Sixteen Rounds of Mutation on a Minibinder for a Heme/Steroid Binding Protein

The target is a heme/steroid binding protein from Arcicella, and the binder is a 74-residue minibinder.

Target sequence: MLKKYSKSQLSLRNGQDRDEIWVAYKGHIYDVTHSRLWRNGKHYEHWAGQDLTDELKDAPHTDKVFEKFVVVGELV

Starting binder: SRLRRELLTVLTEEEVNQFIEELDEFSTEDVIRGARFYLRDFRQGVRRGNREDTRFYGIMLNYVLSVLEERRNQ

Predicted starting complex, target first:
């Protein structure tokens, strides 16, 4: 059973308020803390600690990119 | 190549492959936008005196610009 996190709990995991860097995509929260592409909680115009489903759904291969990261829970 | 070797000084090989794959799939407009974001972060590194950020974003920016140069020649 995956742990459930609120939007507020997710927002703290942005590499600045807390050291964790988490991103939600299609209902799942992924731990991207150790990806340097997410350095300082940023990847291009995108900020960690947010649900990026709408921002990333049209980017090619996004589902496959997230498969390599650990799922830490579900966004509620 | 020399630019790939620079990327490997700040990214793992897997991260380099992801970065290059993303850029190869971007429209030229999106590559330009990516360069503007790395330039912003590079300038912030300089302004704050953060040498690691300055080096990281400088390397990333330089690679994105090389992609633009390659596309111009096609």
């Amino acid at each position: 059973m995956l742990k459930k996190y609120s939007k507020s709990q997710l927002s703290l995991r942005n590499g600045q308020d807390r050291d964790e860097i988490w991103v939600a995509y299609k209902g799942h929260i992924y731990d991207v803390t150790h990806s340097r592409l997410w350095r300082n909680g940023k990847h291009y115009e995108h900020w960690a600690g947010q649900d990026l489903t709408d921002e990333l759904k049209d980017a090619p291969h996004t589902d496959k990119v997230f498969e390599k990261f650990v799922v830490v829970g579900e966004l509620v | 190549s020399r630019l790939r070797r620079e990327l490997l000084t700040v990214l793992t090989e897997e991260e380099v492959n992801q970065f290059i794959e993303e850029l190869d799939e971007f429209s030229t407009e999106d590559v330009i936008r990516g360069a503007r974001f790395y330039l912003r972060d590079f300038r912030q590194g300089v302004r704050r005196g953060n040498r690691e950020d300055t080096r990281f974003y400088g390397i990333m920016l330089n690679y994105v610009l090389s992609v633009l140069e390659e596309r111009r020649n096609q």

The structures and outcomes described here are all computed, by predicting each complex and judging its binding interface; none has been measured.

Round 1 makes the mutation L23D, and the mutant is expected to be a weaker binder than the parent, here the starting design. L23 sits on the binder's helix 2, where it makes only slight contact with the target's Y44. With D23 the prediction no longer places the binder reliably, so no new contacts can be read. A likely reason is that a charged aspartate suits the space beside an aromatic ring less well than a greasy leucine. The parent keeps L23.

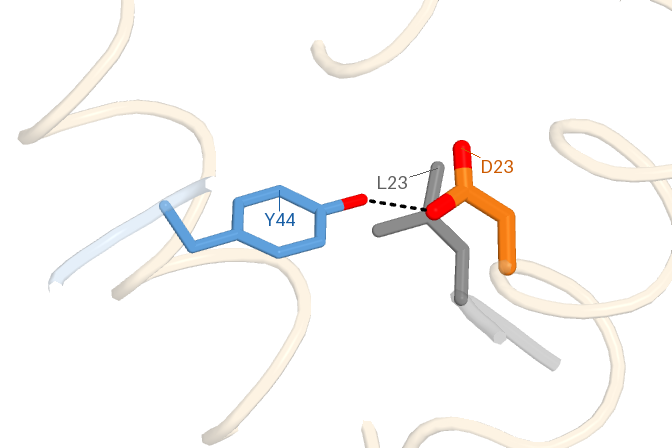
L23D beside the target's Y44, with the old side chain in gray, the new one in orange and the target in blue. Each close-up shows one of several predicted models, with close polar atoms joined by dashes; the text follows the consensus of the predictions, so the two can differ.

In round 2 the mutation is Y57H, on helix 4, and it is expected to give a far weaker binder. In the parent, the Y57 side chain hydrogen-bonds to the backbone of the target's R39 and to N40, and its ring lies against R39. For H57 the model finds no dependable arrangement. Histidine is polar and aromatic too, but it lacks tyrosine's hydroxyl, which may be what this spot needs. Y57 stays.

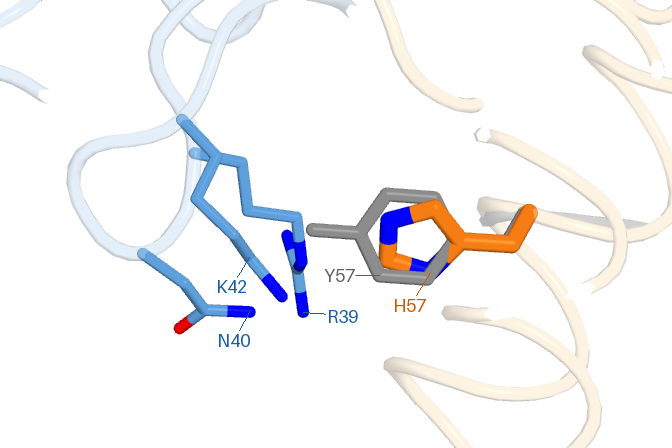
Y57H laid onto the parent's pose, near the target's R39, N40 and K42.

Round 3 tries V10K, at the end of helix 1, and the result is expected to be a far weaker binder. V10 contributes through its own backbone, which hydrogen-bonds to the target's R36. A side-chain swap does not remove that backbone group, yet the predicted complex loses its definition. Lysine brings a positive charge close to the positive R36, and repulsion between them is a plausible cause. The parent is unchanged.

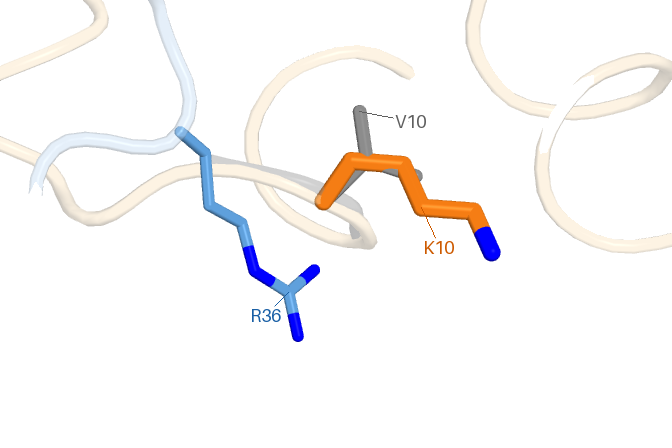
V10K laid onto the parent's pose, near the target's R36.

The mutation in round 4 is L11F, in the loop after helix 1. A far weaker binder is expected. L11 nestles against the target's R36 and L37, and with F11 the prediction offers no clear docking. Both side chains are hydrophobic, so the difference is mostly size and shape; the larger phenylalanine ring may simply not fit. L11 remains in the parent.

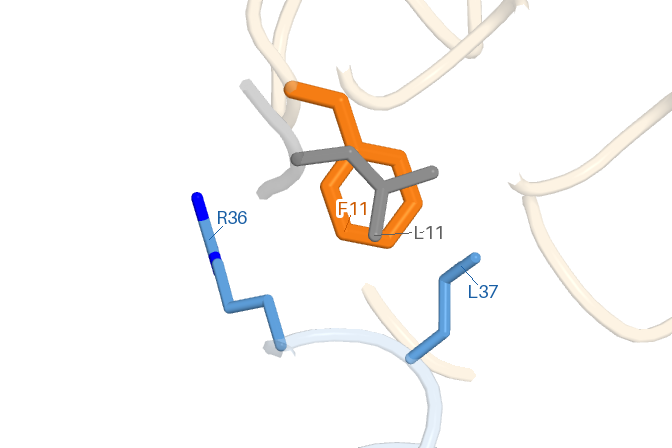
L11F near the target's R36 and L37.

Round 5 pairs E22L on helix 2 with D53E on helix 4, and the double mutant is expected to be a far weaker binder. In the parent, E22 hydrogen-bonds to the target's H43, while D53 forms a salt bridge with R39 and a hydrogen bond to N40. Neither set of contacts can be traced in the mutant, whose position is uncertain. Leucine cannot hydrogen-bond through its side chain, whereas glutamate keeps aspartate's charge on a longer arm. The pair was tested together, so the blame cannot be divided. Neither mutation is kept.

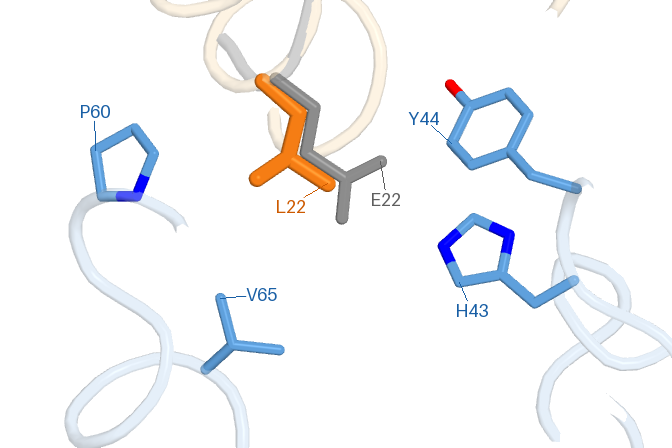
E22L laid onto the parent's pose, near the target's H43, Y44, P60 and V65.

With round 6 comes E15W, on helix 2, expected to be a far weaker binder. The E15 side chain hydrogen-bonds to the backbone of the target's R36 and also rests against that residue. W15 leaves the complex without a believable pose. Tryptophan is large and uncharged, so the likely loss is the negative charge that glutamate holds beside the positive R36. E15 stays in the parent.

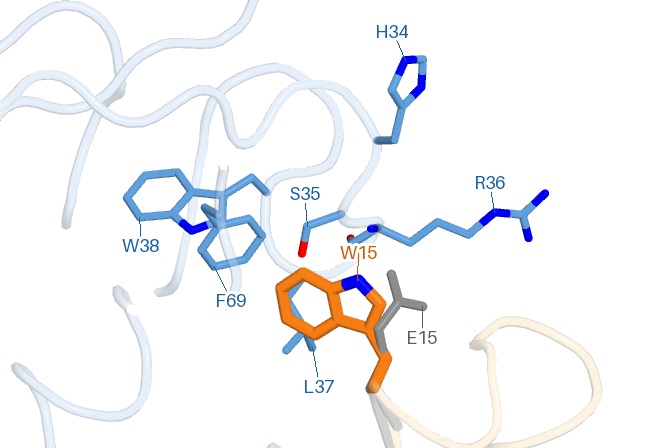
E15W laid onto the parent's pose, near the target's H34, S35, R36, L37, W38 and F69.

Round 7 combines E15Y with Y57W, and is expected to yield a far weaker binder. E15 is the residue that holds R36, and Y57 the one that bonds to the backbone of R39 and to N40. Once both are replaced, the model cannot settle where the binder sits. Tyrosine at 15 carries no negative charge, and tryptophan at 57 has no hydroxyl, so each change could plausibly hurt, though this round cannot separate them. The parent keeps E15 and Y57.

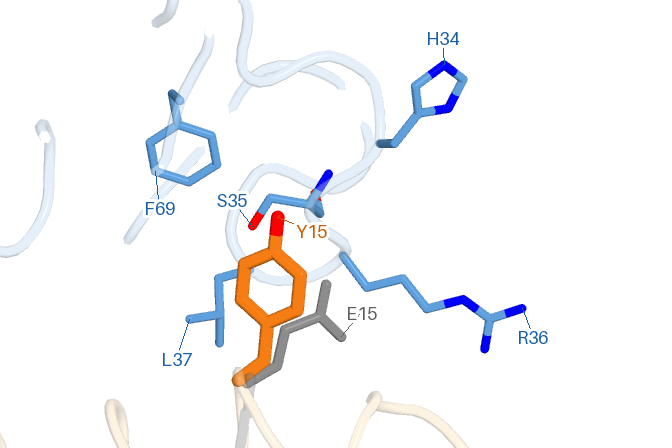
E15Y laid onto the parent's pose, near the target's H34, S35, R36, L37 and F69.

Two helix 2 mutations, E15P and E25G, make up round 8, and together they are expected to produce a far weaker binder. E15 has the R36 contacts already described; E25 hydrogen-bonds to the target's H61 and packs against it. No trustworthy interface is predicted for the double mutant. Proline and glycine both tend to disturb helices, and both remove a glutamate side chain, so the harm may come from either site or from both. Both glutamates are retained.

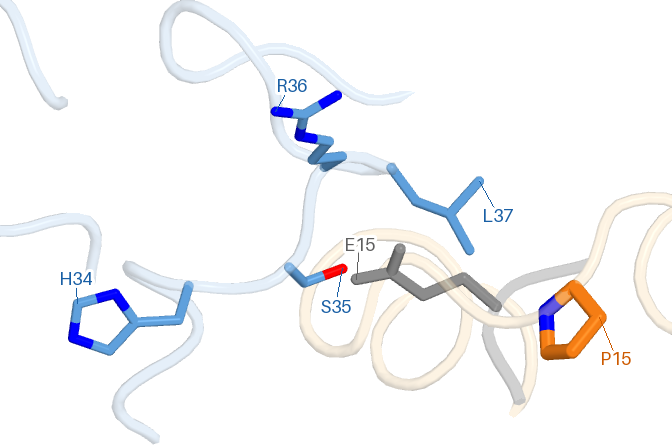
E15P laid onto the parent's pose, near the target's H34, S35, R36 and L37.

Round 9 joins E14Y to E22A, again on helix 2, and the outcome is expected to be a far weaker binder. E14 lightly touches the target's K68, and E22 hydrogen-bonds to H43. The mutant's placement is too unsure for its contacts to be read. Each mutation removes a negative charge from a side of the binder that faces basic or polar target residues, which may explain the result, but the shares of the two remain unknown. The parent stays as it was.

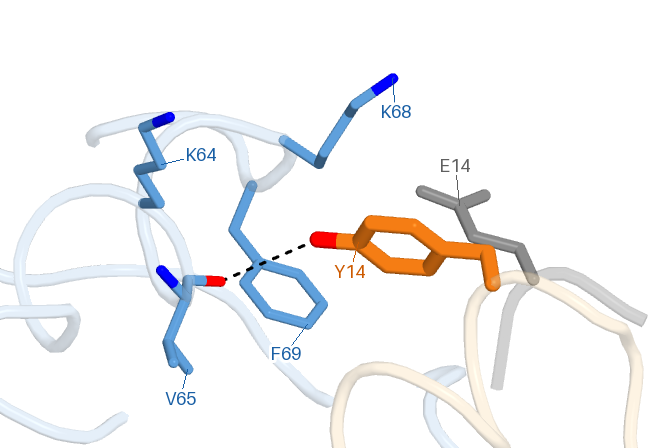
E14Y near the target's K64, V65, K68 and F69.

In round 10, G34Y on helix 3 is expected to bind about as well as the parent. G34 has no side chain and only grazes the target's Y44; Y34 packs against it. Nearby, binder residue F19 also comes to rest on Y44, Q18 reaches V65, and E22 exchanges its hydrogen bond with H43 for one with Y44. The added ring contact may be offset by the bond lost at H43. The mutation is not carried forward.

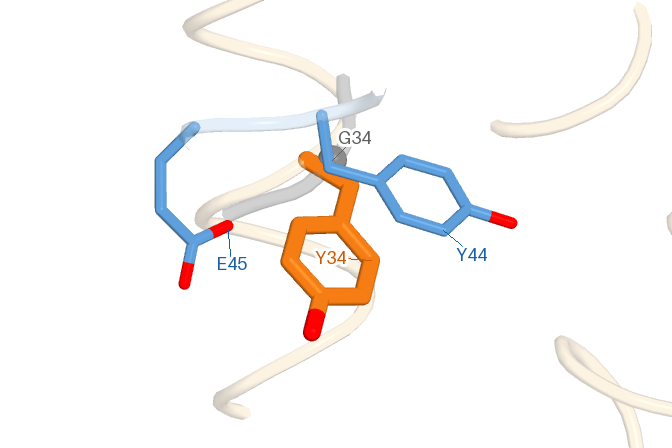
G34Y near the target's Y44 and E45.

Round 11 returns to the same position with G34A, and this mutant is expected to be a far stronger binder. A34 packs on the target's Y44 where glycine barely reached it. F19 gains packing on Y44 as well, and E22 adds a hydrogen bond to Y44 while keeping the one to H43. A small methyl group seems enough to fill the space here without disturbing its neighbors. A34 enters the parent.

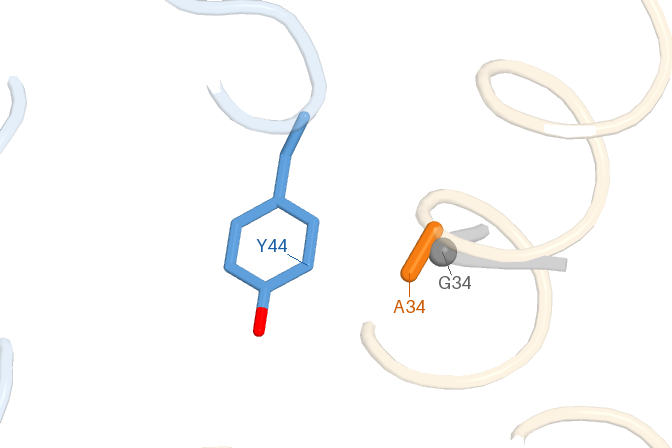
G34A near the target's Y44.

Round 12 brings L23F on helix 2 together with F26Y in the loop that follows, and the pair is expected to be a far weaker binder. F23 still makes only faint contact with the target's Y44, while Y26 keeps its packing on Y44 and adds P60. Binder residues R40 and Q44 also gain hydrogen bonds, to the backbone of Y44 and to K42. Against this, F19 loses Y44, E15 loses L37 and E22 loses H43. Those losses may outweigh the gains, but the two mutations cannot be told apart. Neither is kept.

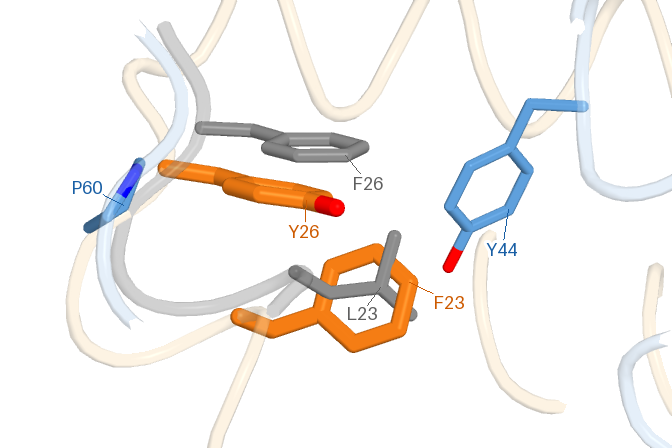
L23F and F26Y near the target's Y44 and P60.

For round 13 the mutations are F37A on helix 3 and N62R on helix 4, and the double mutant is expected to be a stronger binder. A37 still packs on the target's Y44 and E45, as the much larger F37 did. Residue 62 has no steady contact with the target before or after. Elsewhere, D41 adds packing on K42, while F56 gives up R36. These modest shifts do not clearly explain the gain, and it cannot be assigned to either mutation. Both A37 and R62 join the parent.

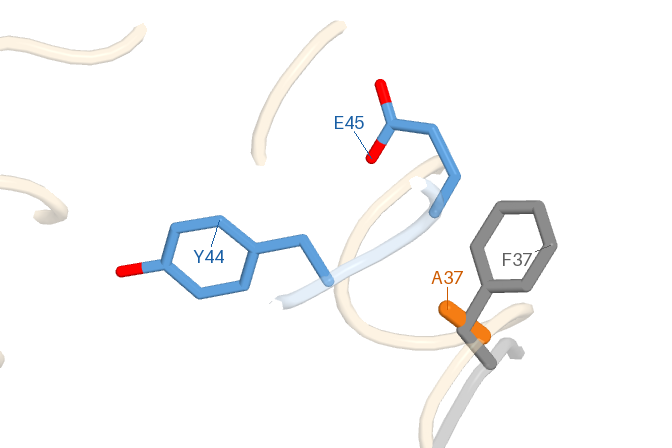
F37A near the target's Y44 and E45.

Round 14 tests Q18E on helix 2, which is expected to bind about as well as the parent. Q18 packs on the target's L37 and hydrogen-bonds to K68. E18 keeps the packing and meets K68 through a salt bridge instead. One favorable polar contact appears to stand in for another, which would fit the level result. Q18 stays in the parent.

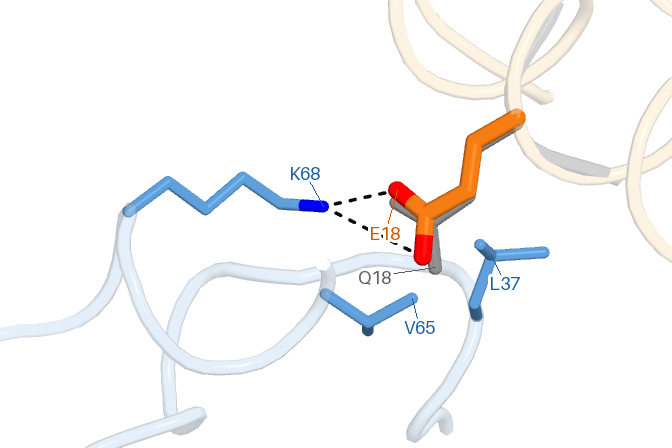
Q18E near the target's L37, V65 and K68.

Round 15 couples D30S on helix 3 with F56Y on helix 4, and a stronger binder is expected. Residue 30 has no steady contact with the target in either form. F56 packs on the target's R39; Y56 does the same and also hydrogen-bonds through its side chain to the backbone of R36. Q18 gains packing on V65, while Y57 loses its packing on R39. Tyrosine's added hydroxyl is a reasonable source of the improvement, though D30S came with it and may contribute. S30 and Y56 are carried forward.

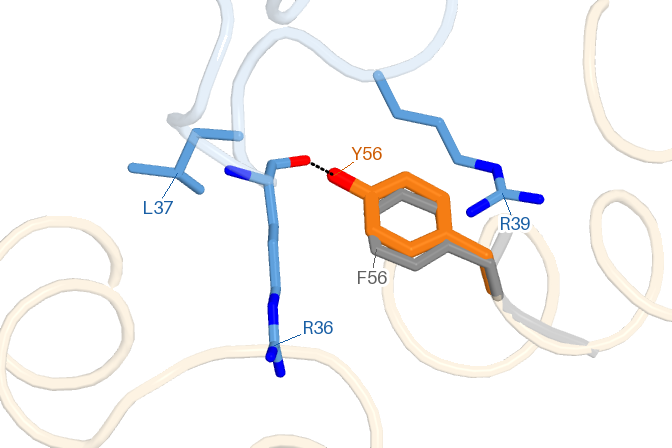
F56Y near the target's R36, L37 and R39.

Round 16 makes the mutation E15N, and the mutant is expected to be a far weaker binder. E15 now packs on both R36 and L37 of the target, and its side chain still hydrogen-bonds to the backbone of R36. With N15 the complex has no well-defined pose. Asparagine can form hydrogen bonds, but it is shorter than glutamate and uncharged, so polarity alone may not be enough. E15 remains.

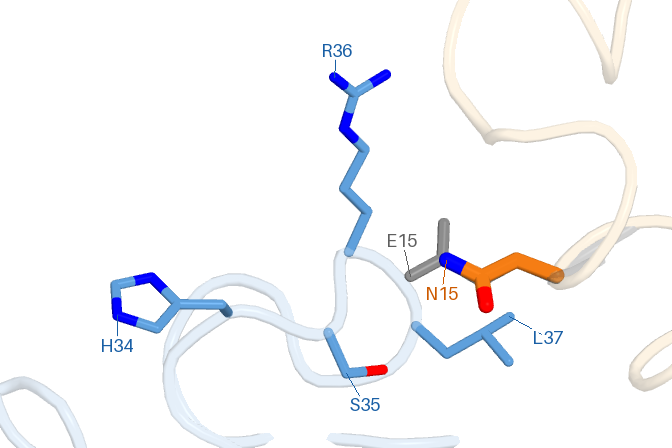
E15N laid onto the parent's pose, near the target's H34, S35, R36 and L37.

The best design overall is therefore the parent left by round 15, carrying D30S, G34A, F37A, F56Y and N62R. It is expected to be a far stronger binder than the starting design.

Best design: SRLRRELLTVLTEEEVNQFIEELDEFSTESVIRAARAYLRDFRQGVRRGNREDTRYYGIMLRYVLSVLEERRNQ

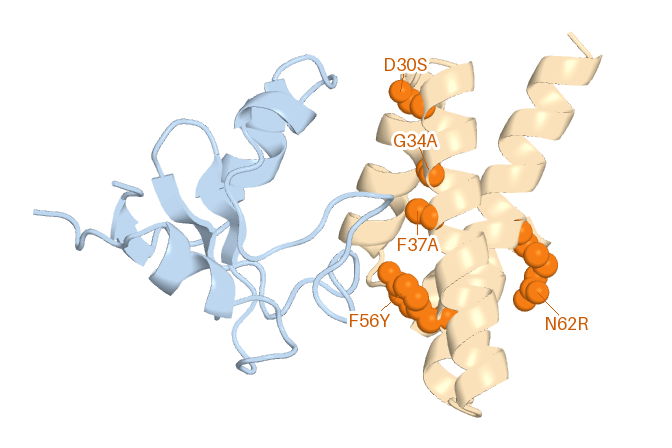
The whole complex of the best design, with the target in pale blue, the binder in pale orange and the changed side chains as orange spheres.

What the predictions favor is a binder that matches the target's basic residues with acids and surrounds its Y44 with well-fitted, mostly hydrophobic side chains. At R36, binder position 15 wants glutamate: tryptophan and asparagine each fail alone, and tyrosine and proline fail in pairs. Position 11 favors leucine over the bulkier phenylalanine, and position 10 should not be lysine. At R39 and N40, position 57 favors tyrosine; histidine fails alone and tryptophan fails in a pair. Tyrosine at 56 looks useful, though it was tested only alongside D30S.

Around Y44, position 34 favors a small side chain: alanine does far better than glycine, while tyrosine brings no gain. Alanine at 37 is acceptable in the best design, but its own effect is tied to N62R. Aspartate at 23 is best avoided. At K68, position 18 accepts either glutamine or glutamate. The acids at 14, 22, 25 and 53 make fitting contacts with K68, Y44, H61, and R39 with N40, so keeping them is sensible, but their replacements were tried only in pairs and the evidence for each is weaker. The acids at 41 and 52, which pair with K42 and R39, and R33, which pairs with E45, were never varied; their value is inferred from contacts alone.